Side-chain replacements in a minibinder against CooA

The target was CooA, a putative Crp family transcriptional regulator from Burkholderiales.

Target sequence: MHPHAAAFVGLPTPAPAPAAPPAGFVPRRLARGQVLCAPGDGRNLVFFVASGRLRVHLAGTNRELTLAFLEPGDVYSTHSPAWVTAAAASTVWTIDTRAFLQRLSDDPALLPPVMAVLGRLLTGAVGLVEDLAFREVPSRLARFVLGLAQRRGERSGEALLLPLDLSFEDIASLLGSTRQTVSALVSQWQREGLLERRGRRCLRIPSAQALQALEAIAGRREPGEASPGRRTAAAPRAHSASCPSTRSRLP

Starting minibinder sequence: RRERRFRRYLRRFRRMRRIMRSLGSSISSSSPSVIRFLFDEFMDLLSEVIELLEELLNHDDDDDDR

The predicted pose of the binder on its target:
């Protein structure tokens, strides 16, 4: 086994971990839910995930956005405008950014794997910009459901069964929405025959027609002024008993 | 507008991908200054994308509340 062939992040493969991290790396254990870094953190470190799972995320006023989950072998920086939180009990290996760049200079063969990981993270973030800028939540949820179907769907006649390992809170954070909005959309789509919840861990697209309808919703795209020209909220209908909290249909 | 801002980021992203692909084919030619430049450029671009995401996330909140 060539030491230089596997030395990218200094992270071991699934085989037993070394007794200590490579020289220059400082191990840090994180409990589930522990914050590794927050926006404005003054430390400038690069870290690698040795085990467990981290979440890179932003917090809005009423909702969160998950940018990425970081798995073993992934790399990121503490000097970024995002929160990084352990999604499971985790170990990371940290190194000063200047020392990290020196290591890349000393062994340029490490650069392509590093850039591939960072490129994947950037690709995901750009995709989220596209979603938030040009799509409403129904389109984003439909795209999520169709992506799940593509990756994990099991056919049963015309139906597709979709194993789901995520709560509605998790799905909402991936879409930049709220749990309430996601739950309401799923309930609406159940009434319309587009999607069925089968217990806590499965969704079902019941027919080819339902699949087609979800594809149409997923394909909607706004020209980039999704919210800036919003006029006053629609008034409640006169026959709705003057309830000011009644919402009109979302565009 | 947002479309122009987004398309600008897409052009920068595509340029970075081309640079990364080129480096993957030439291991022995990278100098320390080239590597630092590429890392700094990647982190700058990612930070700008994250800032745009934060703006978009908060903008949607404001519209929903109004």
């Amino acid at each position: 086994m060539h030491p230089h062939a596997a030395a990218f992040v200094g992270l071991p493969t699934p085989a037993p971990a070394p007794a200590a991290p490579p020289a220059g790396f400082v191990p840090r254990r994180l409990a589930r839910g522990q914050v590794l870094c927050a926006p404005g953190d003054g430390r400038n470190l690069v870290f690698f995930v040795a085990s467990g799972r981290l979440r890179v995320h932003l917090a809005g006023t009423n909702r969160e956005l998950t940018l990425a989950f970081l798995e073993p072998g992934d790399v990121y920086s503490t000097h970024s405008p995002a929160w990084v939180t352990a999604a499971a009990a985790s170990t990371v290996w940290t190194i000063d950014t200047r020392a990290f760049l020196q290591r890349l200079s000393d062994d340029p063969a490490l650069l392509p794997p590093v850039m591939a990981v960072l490129g994947r993270l950037l690709t995901g973030a750009v995709g989220l910009v596209e979603d938030l800028a040009f799509r409403e939540v129904p389109s984003r949820l439909a795209r999520f459901v169709l992506g799940l179907a593509q990756r994990r769907g099991e056919r049963s006649g015309e139906a597709l069964l979709l194993p789901l390992d995520l709560s509605f809170e998790d799905i909402a954070s991936l879409l930049g929405s709220t749990r309430q909005t996601v739950s309401a959309l799923v309930s609406q789509w159940q009434r319309e025959g587009l999607l069925e919840r089968r217990g806590r861990r499965c969704l079902r697209i019941p027919s080819a027609q339902a699949l087609q309808a979800l594809e149409a919703i997923a394909g909607r795209r706004e020209p980039g002024e999704a919210s800036p020209g919003r006029r006053t909220a629609a008034a409640p209908r006169a026959h709705s008993a003057s309830c000011p909290s009644t919402r009109s249909r979302l565009p | 507008r947002r479309e122009r801002r987004f398309r600008r980021y897409l052009r920068r992203f595509r340029r970075m991908r081309r640079i990364m692909r080129s480096l993957g084919s030439s291991i022995s030619s990278s100098s320390p200054s080239v590597i630092r430049f590429l890392f700094d450029e990647f982190m700058d671009l990612l930070s700008e994308v994250i800032e745009l995401l934060e703006e978009l996330l908060n903008h949607d909140d404001d519209d929903d509340d109004r």

The structures and binding effects described here were all computed, and none was measured.

The first variant carried L57F, in the binder's second helix, where Leu57 lay against the target's Gly60, Arg63, Leu65 and Gly176. The replacement was predicted to be neutral. The ring kept those neighbours and reached Glu64 without evident gain, so the starting design remained the running best.

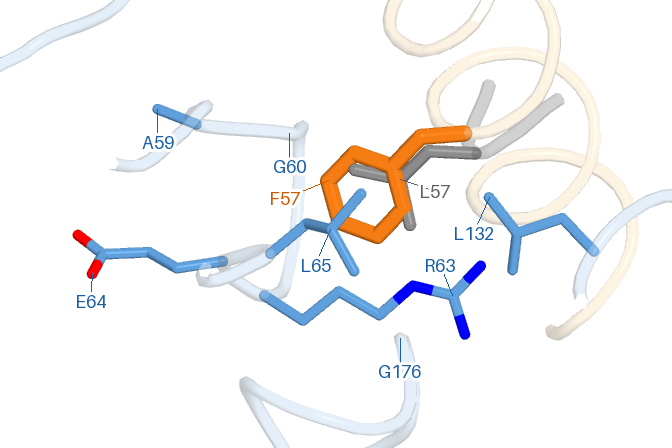
L57F near the target's Gly60, Arg63, Glu64, Leu65 and Gly176, with the old side chain gray, the new one orange and target residues blue. Only one of the repeated predictions is pictured each time, with dashes for its possible hydrogen bonds; a bond that most other predictions lack is treated as absent in the text.

L23Y altered a leucine in the first helix that only grazed the target's Pro112. Predicted binding was essentially unchanged, and leucine stayed. Tyrosine found no lasting partner, probably because this position lay at the fringe of the interface.

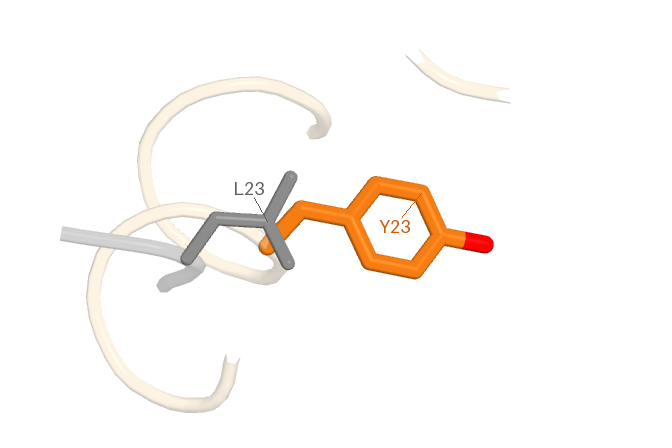
L23Y, with the old binder laid onto the new pose and no target residue near enough to draw.

E54Q replaced a second-helix glutamate that just brushed the target's Leu58. This variant was predicted to bind better and became the running best. Gln54 rested on Leu58 and hydrogen-bonded to the backbone of Ala59, while the binder's Phe42, Glu51 and Leu57 gained contacts. An uncharged amide is cheaper to bury beside a leucine than a carboxylate and can also donate a hydrogen bond, which may explain the gain.

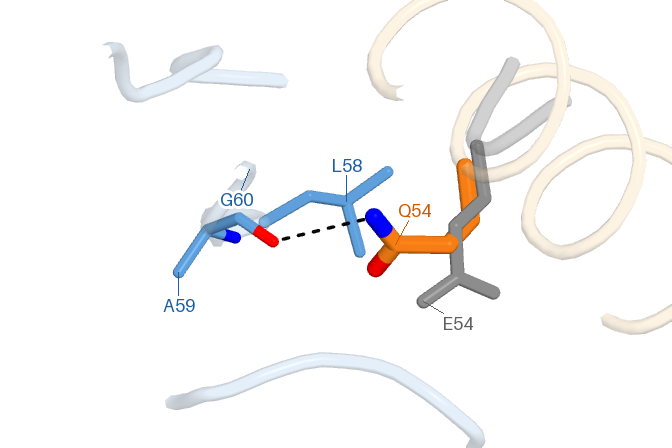
E54Q beside the target's Leu58, Ala59 and Gly60.

F13H, R14M and M20L in the first helix came together with D65M in the tail. Phe13 had touched the target's Leu122 and Thr123, and Met20 its Met115. Arg14 had no stable partner, and Asp65 skimmed Glu136, Val137 and Thr181. The set was predicted to be neutral and was not kept. The pose shifted, with His13 on Leu122 and Val126, Leu20 still on Met115, and neither new methionine engaged. Opposing effects could have cancelled.

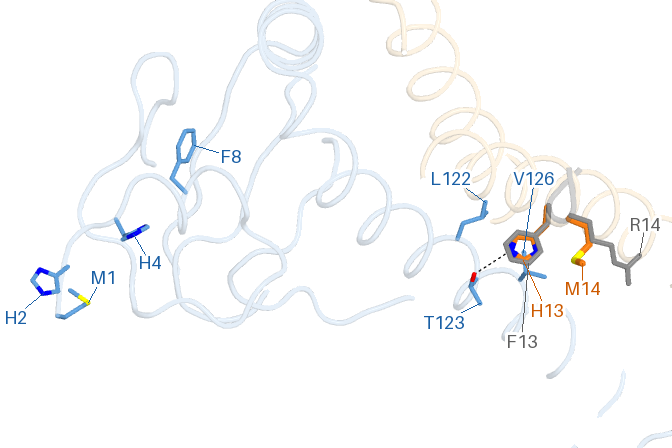
F13H and R14M, with target residues including Leu122, Thr123 and Val126.

The next variant paired F42Q with S47N in the second helix. Phe42 had covered the target's Met115, Leu118, Gly119 and Leu122, and Ser47 had touched Pro81. The pair was predicted to be beneficial, and both joined the running best. Gln42 retained Met115 and Leu118, while Asn47 kept Pro81 and hydrogen-bonded to the backbone of His79. Nearby, the binder's Phe39 gained Val114 and its Leu46 gained Leu121. The longer reach of asparagine or a closer fit without the ring could have helped, but neither replacement was tested alone.

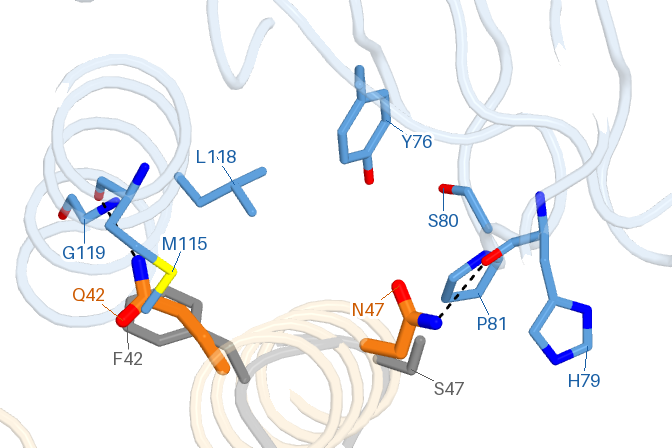
F42Q and S47N, with the target's His79, Pro81, Met115 and Leu118.

F39I was combined with Q54M. Phe39 had sat among the target's Phe100, Leu101, Val114 and Leu118, and Gln54 had engaged Leu58 and the Ala59 backbone. The combination was predicted to bind worse and was dropped. Ile39 reached only Leu118, and Met54 stayed on Leu58 without the hydrogen bond. The binder's Ile35 also lost contacts. Either the poorer cover of a hydrophobic patch or the missing amide could have been responsible, despite a new bond from the binder's Asn58 to the target's Thr61 backbone.

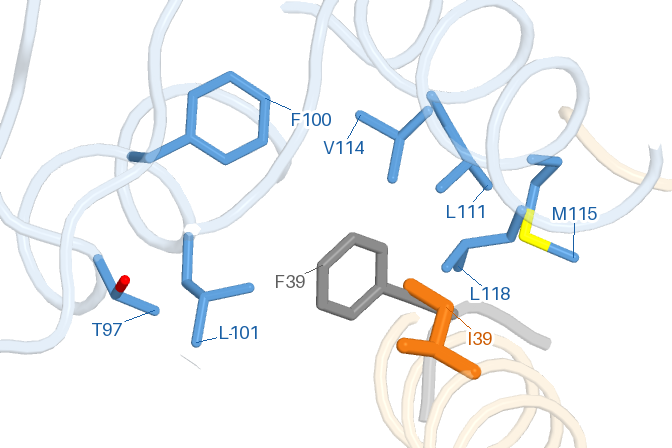
F39I amid target residues including Phe100, Leu101, Val114 and Leu118.

Another variant joined L53Y to D65L. Leu53 had nestled among the target's Leu65, Leu67, Ala125, Leu128 and Val129, whereas Asp65 hardly met Arg63. The prediction was strongly deleterious, and the running best stood. Tyr53 kept Leu67 and Val129 but traded its other partners for Leu58 and Leu132, and the new tail leucine only brushed Leu132. Since position 65 had changed earlier in a neutral variant, the likelier cause was a rigid, hydroxyl-bearing ring in an aliphatic pocket.

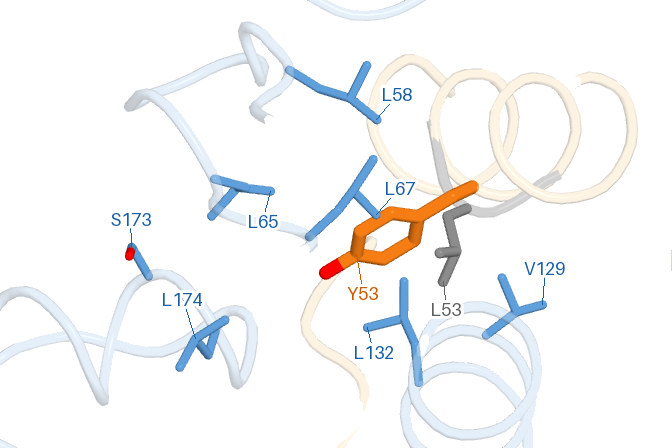
L53Y with target residues including Leu58, Leu65, Leu67, Val129 and Leu132.

L38D and L53K put charges into the second helix, replacing a leucine in faint contact with the target's Met115 and the same pocket leucine. The variant was predicted to bind far worse and was discarded. No reliable pose emerged, so its contacts could not be read. Burying lysine among hydrocarbon side chains would be costly, although Asp38, a poor helix former, may have contributed.

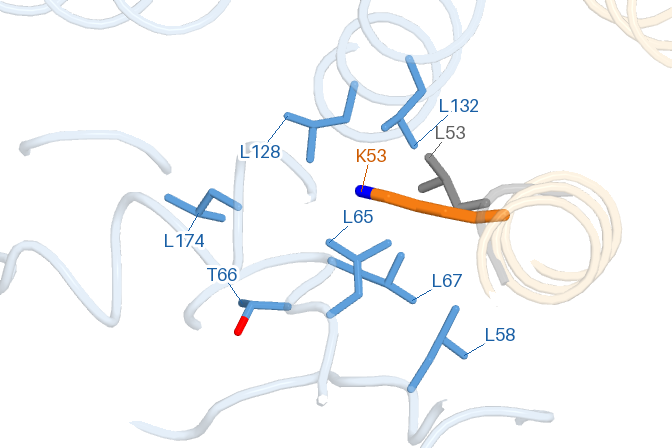
L53K with target residues including Leu58, Leu65, Leu67 and Leu128.

L57F was then made in the running best that contained Gln42, Asn47 and Gln54. Here Leu57 touched the target's Leu58, Ala59, Gly60, Arg63 and Leu65. The replacement was predicted to be beneficial and was carried forward. Phe57 kept these partners and added Glu64, Leu132 and Gly176, while the binder's Leu53 gained Leu58 and Leu132 and left Ala125. The intervening replacements may have seated the helix so that a broad ring could bridge the target's loop and helix, an advantage not evident in the starting design.

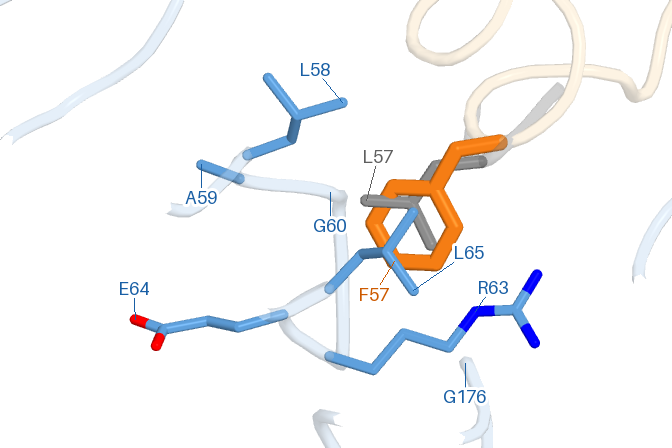
L57F with target residues including Leu58, Ala59, Gly60, Arg63, Glu64, Leu65 and Gly176.

F13I and M43S altered one position in each helix. Phe13 had leaned on the target's Leu122, and Met43 on Ser77 and Leu118. Together they were predicted to be deleterious, and neither was retained. Ile13 still met Leu122, but Ser43 lost Ser77 and scarcely reached Leu118, and the binder's Leu10 left Val126. The smaller side chains probably buried less hydrophobic surface, a loss that a new bond from Gln42 to the target's Met115 backbone did not offset.

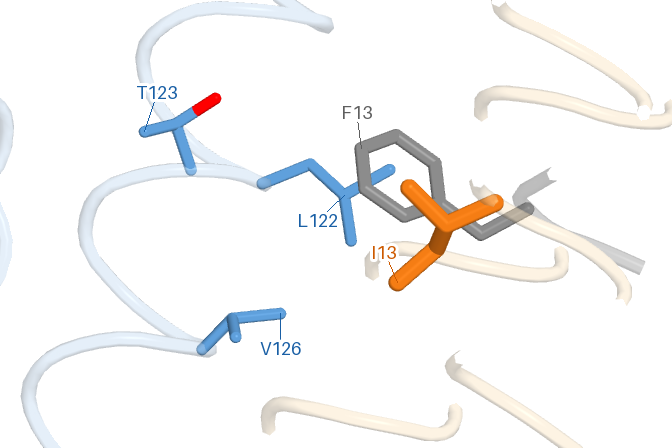
F13I near the target's Leu122, Thr123 and Val126.

N47Q lengthened the amide that lay on the target's Pro81 and bonded to the His79 backbone. The predicted effect was neutral, and asparagine remained. Glutamine made the same interactions, suggesting that the site accepted an amide of either length.

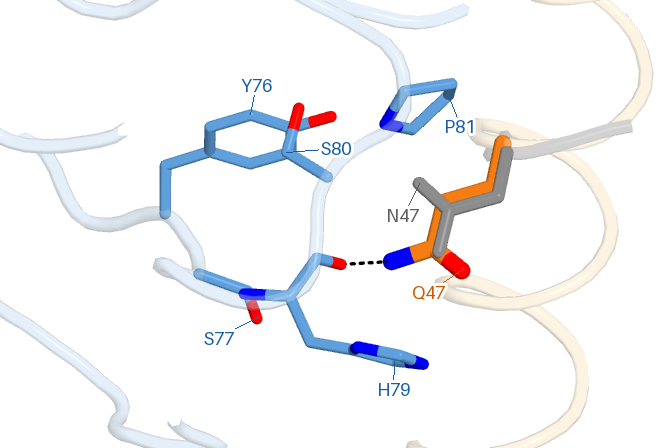
N47Q beside the target's Tyr76, His79 and Pro81.

L38V, L53W, F57T and N58L were introduced together in the second helix. Leu38 had touched the target's Leu111, Leu53 had filled the pocket around Leu65 and Leu128, Phe57 had spanned residues from Leu58 to Leu65 as well as Leu132 and Gly176, and Asn58 had grazed Ala59. Much worse binding was predicted, and the variant was set aside. It gave no trustworthy pose. Tryptophan may have overfilled the pocket while threonine gave up the ring's broad contact, but the effects could not be separated.

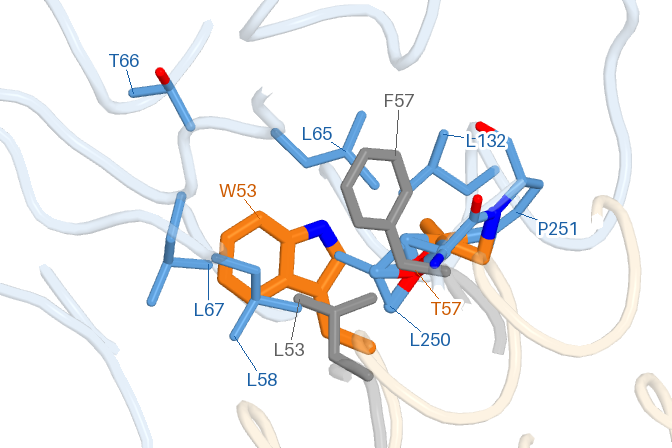
L53W and F57T with target residues including Leu58, Leu65, Leu67 and Leu132.

L46F came with E51V. Leu46 had fitted against the target's Tyr76, Leu121 and Leu122, and Glu51 against Pro81. The pair was predicted to be strongly deleterious and was not adopted. Phe46 kept its neighbours and added Ala125, but Val51 nearly lost Pro81, and the binder's Leu10, Phe39 and Met43 each gave up a contact. The ring may have propped the helix away from the target, though valine's shorter reach and weaker helix preference could also have mattered.

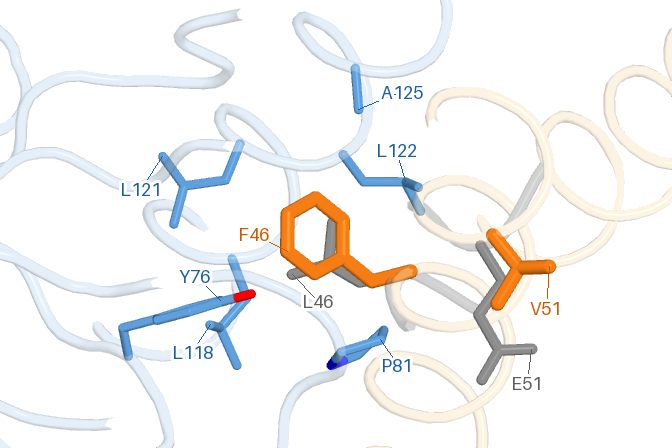
L46F and E51V with the target's Tyr76, Pro81, Leu121, Leu122 and Ala125.

A further variant carried S29G, R36V, F39Y and L56V. Ser29, in the loop between the helices, had no steady partner. Arg36 had touched the target's Leu101, Phe39 the patch of Phe100, Leu101, Val114 and Leu118, and Leu56 both Val129 and Leu132. The variant was predicted to bind better and became the running best. Gly29 stayed free, Val36 kept Leu101, Tyr39 added Leu104, and Val56 held only Leu132. The binder's Gln42 bonded to the Met115 backbone, its Met43 met Tyr76, and its Asn47 hydrogen-bonded to that tyrosine, although Pro32 and Leu53 lost contacts. Wider aromatic cover and removal of a charge beside Leu101 were plausible benefits, but no single replacement could be credited.

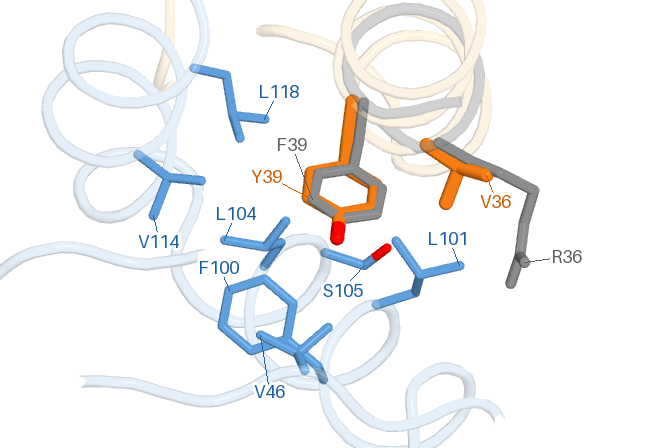
F39Y and R36V with target residues including Phe100, Leu101, Leu104, Val114 and Leu118.

V49I enlarged a second-helix valine that lay on the target's Leu122, Ala125 and Val126. The replacement was predicted to be deleterious, so valine stayed. Isoleucine had the same partners, but the binder's Met43 and Asn47 both lost their hold on Tyr76. The extra carbon probably nudged the helix out of a close fit.

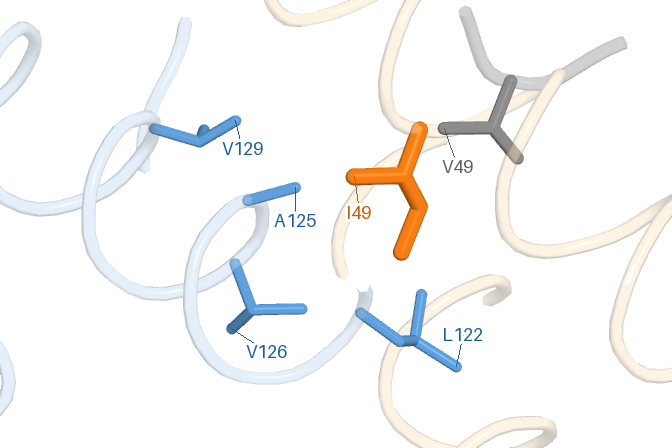
V49I against the target's Leu122, Ala125, Val126 and Val129.

The best design overall carried S29G, R36V, F39Y, F42Q, S47N, E54Q, L56V and L57F. It was predicted to bind far better than the start, with a confidently modelled interface.

Final sequence: RRERRFRRYLRRFRRMRRIMRSLGSSISGSSPSVIVFLYDEQMDLLNEVIELLQEVFNHDDDDDDR

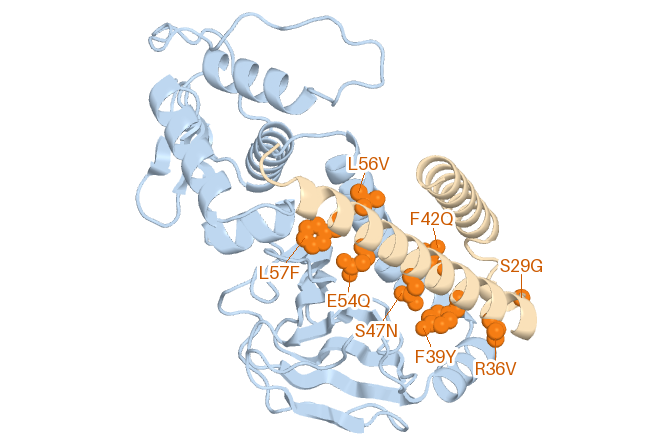
The final complex, with the target pale blue, the binder pale orange and the side chains that differ from the start as orange spheres.

The predictions favored a closely fitted hydrophobic face on the binder's second helix, with Leu46 against the target's Tyr76, Leu121 and Leu122, Val49 against Ala125 and Val126, and Leu53 among Leu58, Leu65, Leu128 and Val129. Aromatic rings suited the flanks, at position 39 over the target's Phe100 patch and, once other replacements were in place, at position 57 over the Gly60 loop. Met43 and the first helix's Phe13 extended the hydrophobic cover. Neutral amides were favored where target backbone was within reach, with Gln54 at Ala59, Asn47 or glutamine at His79, and Gln42 at Met115. In the final model the binder's Asp60 paired with Arg140, its Asp61 and Asp64 with Arg63, and its Arg66 with Glu136 and Glu222, though these salt bridges were never tested.

The predictions disfavored extra bulk at binder positions 46, 49 and 53, charge at 53, and smaller side chains at 39 and 43. Of these cautions, only the one at position 49 rested on a replacement made alone.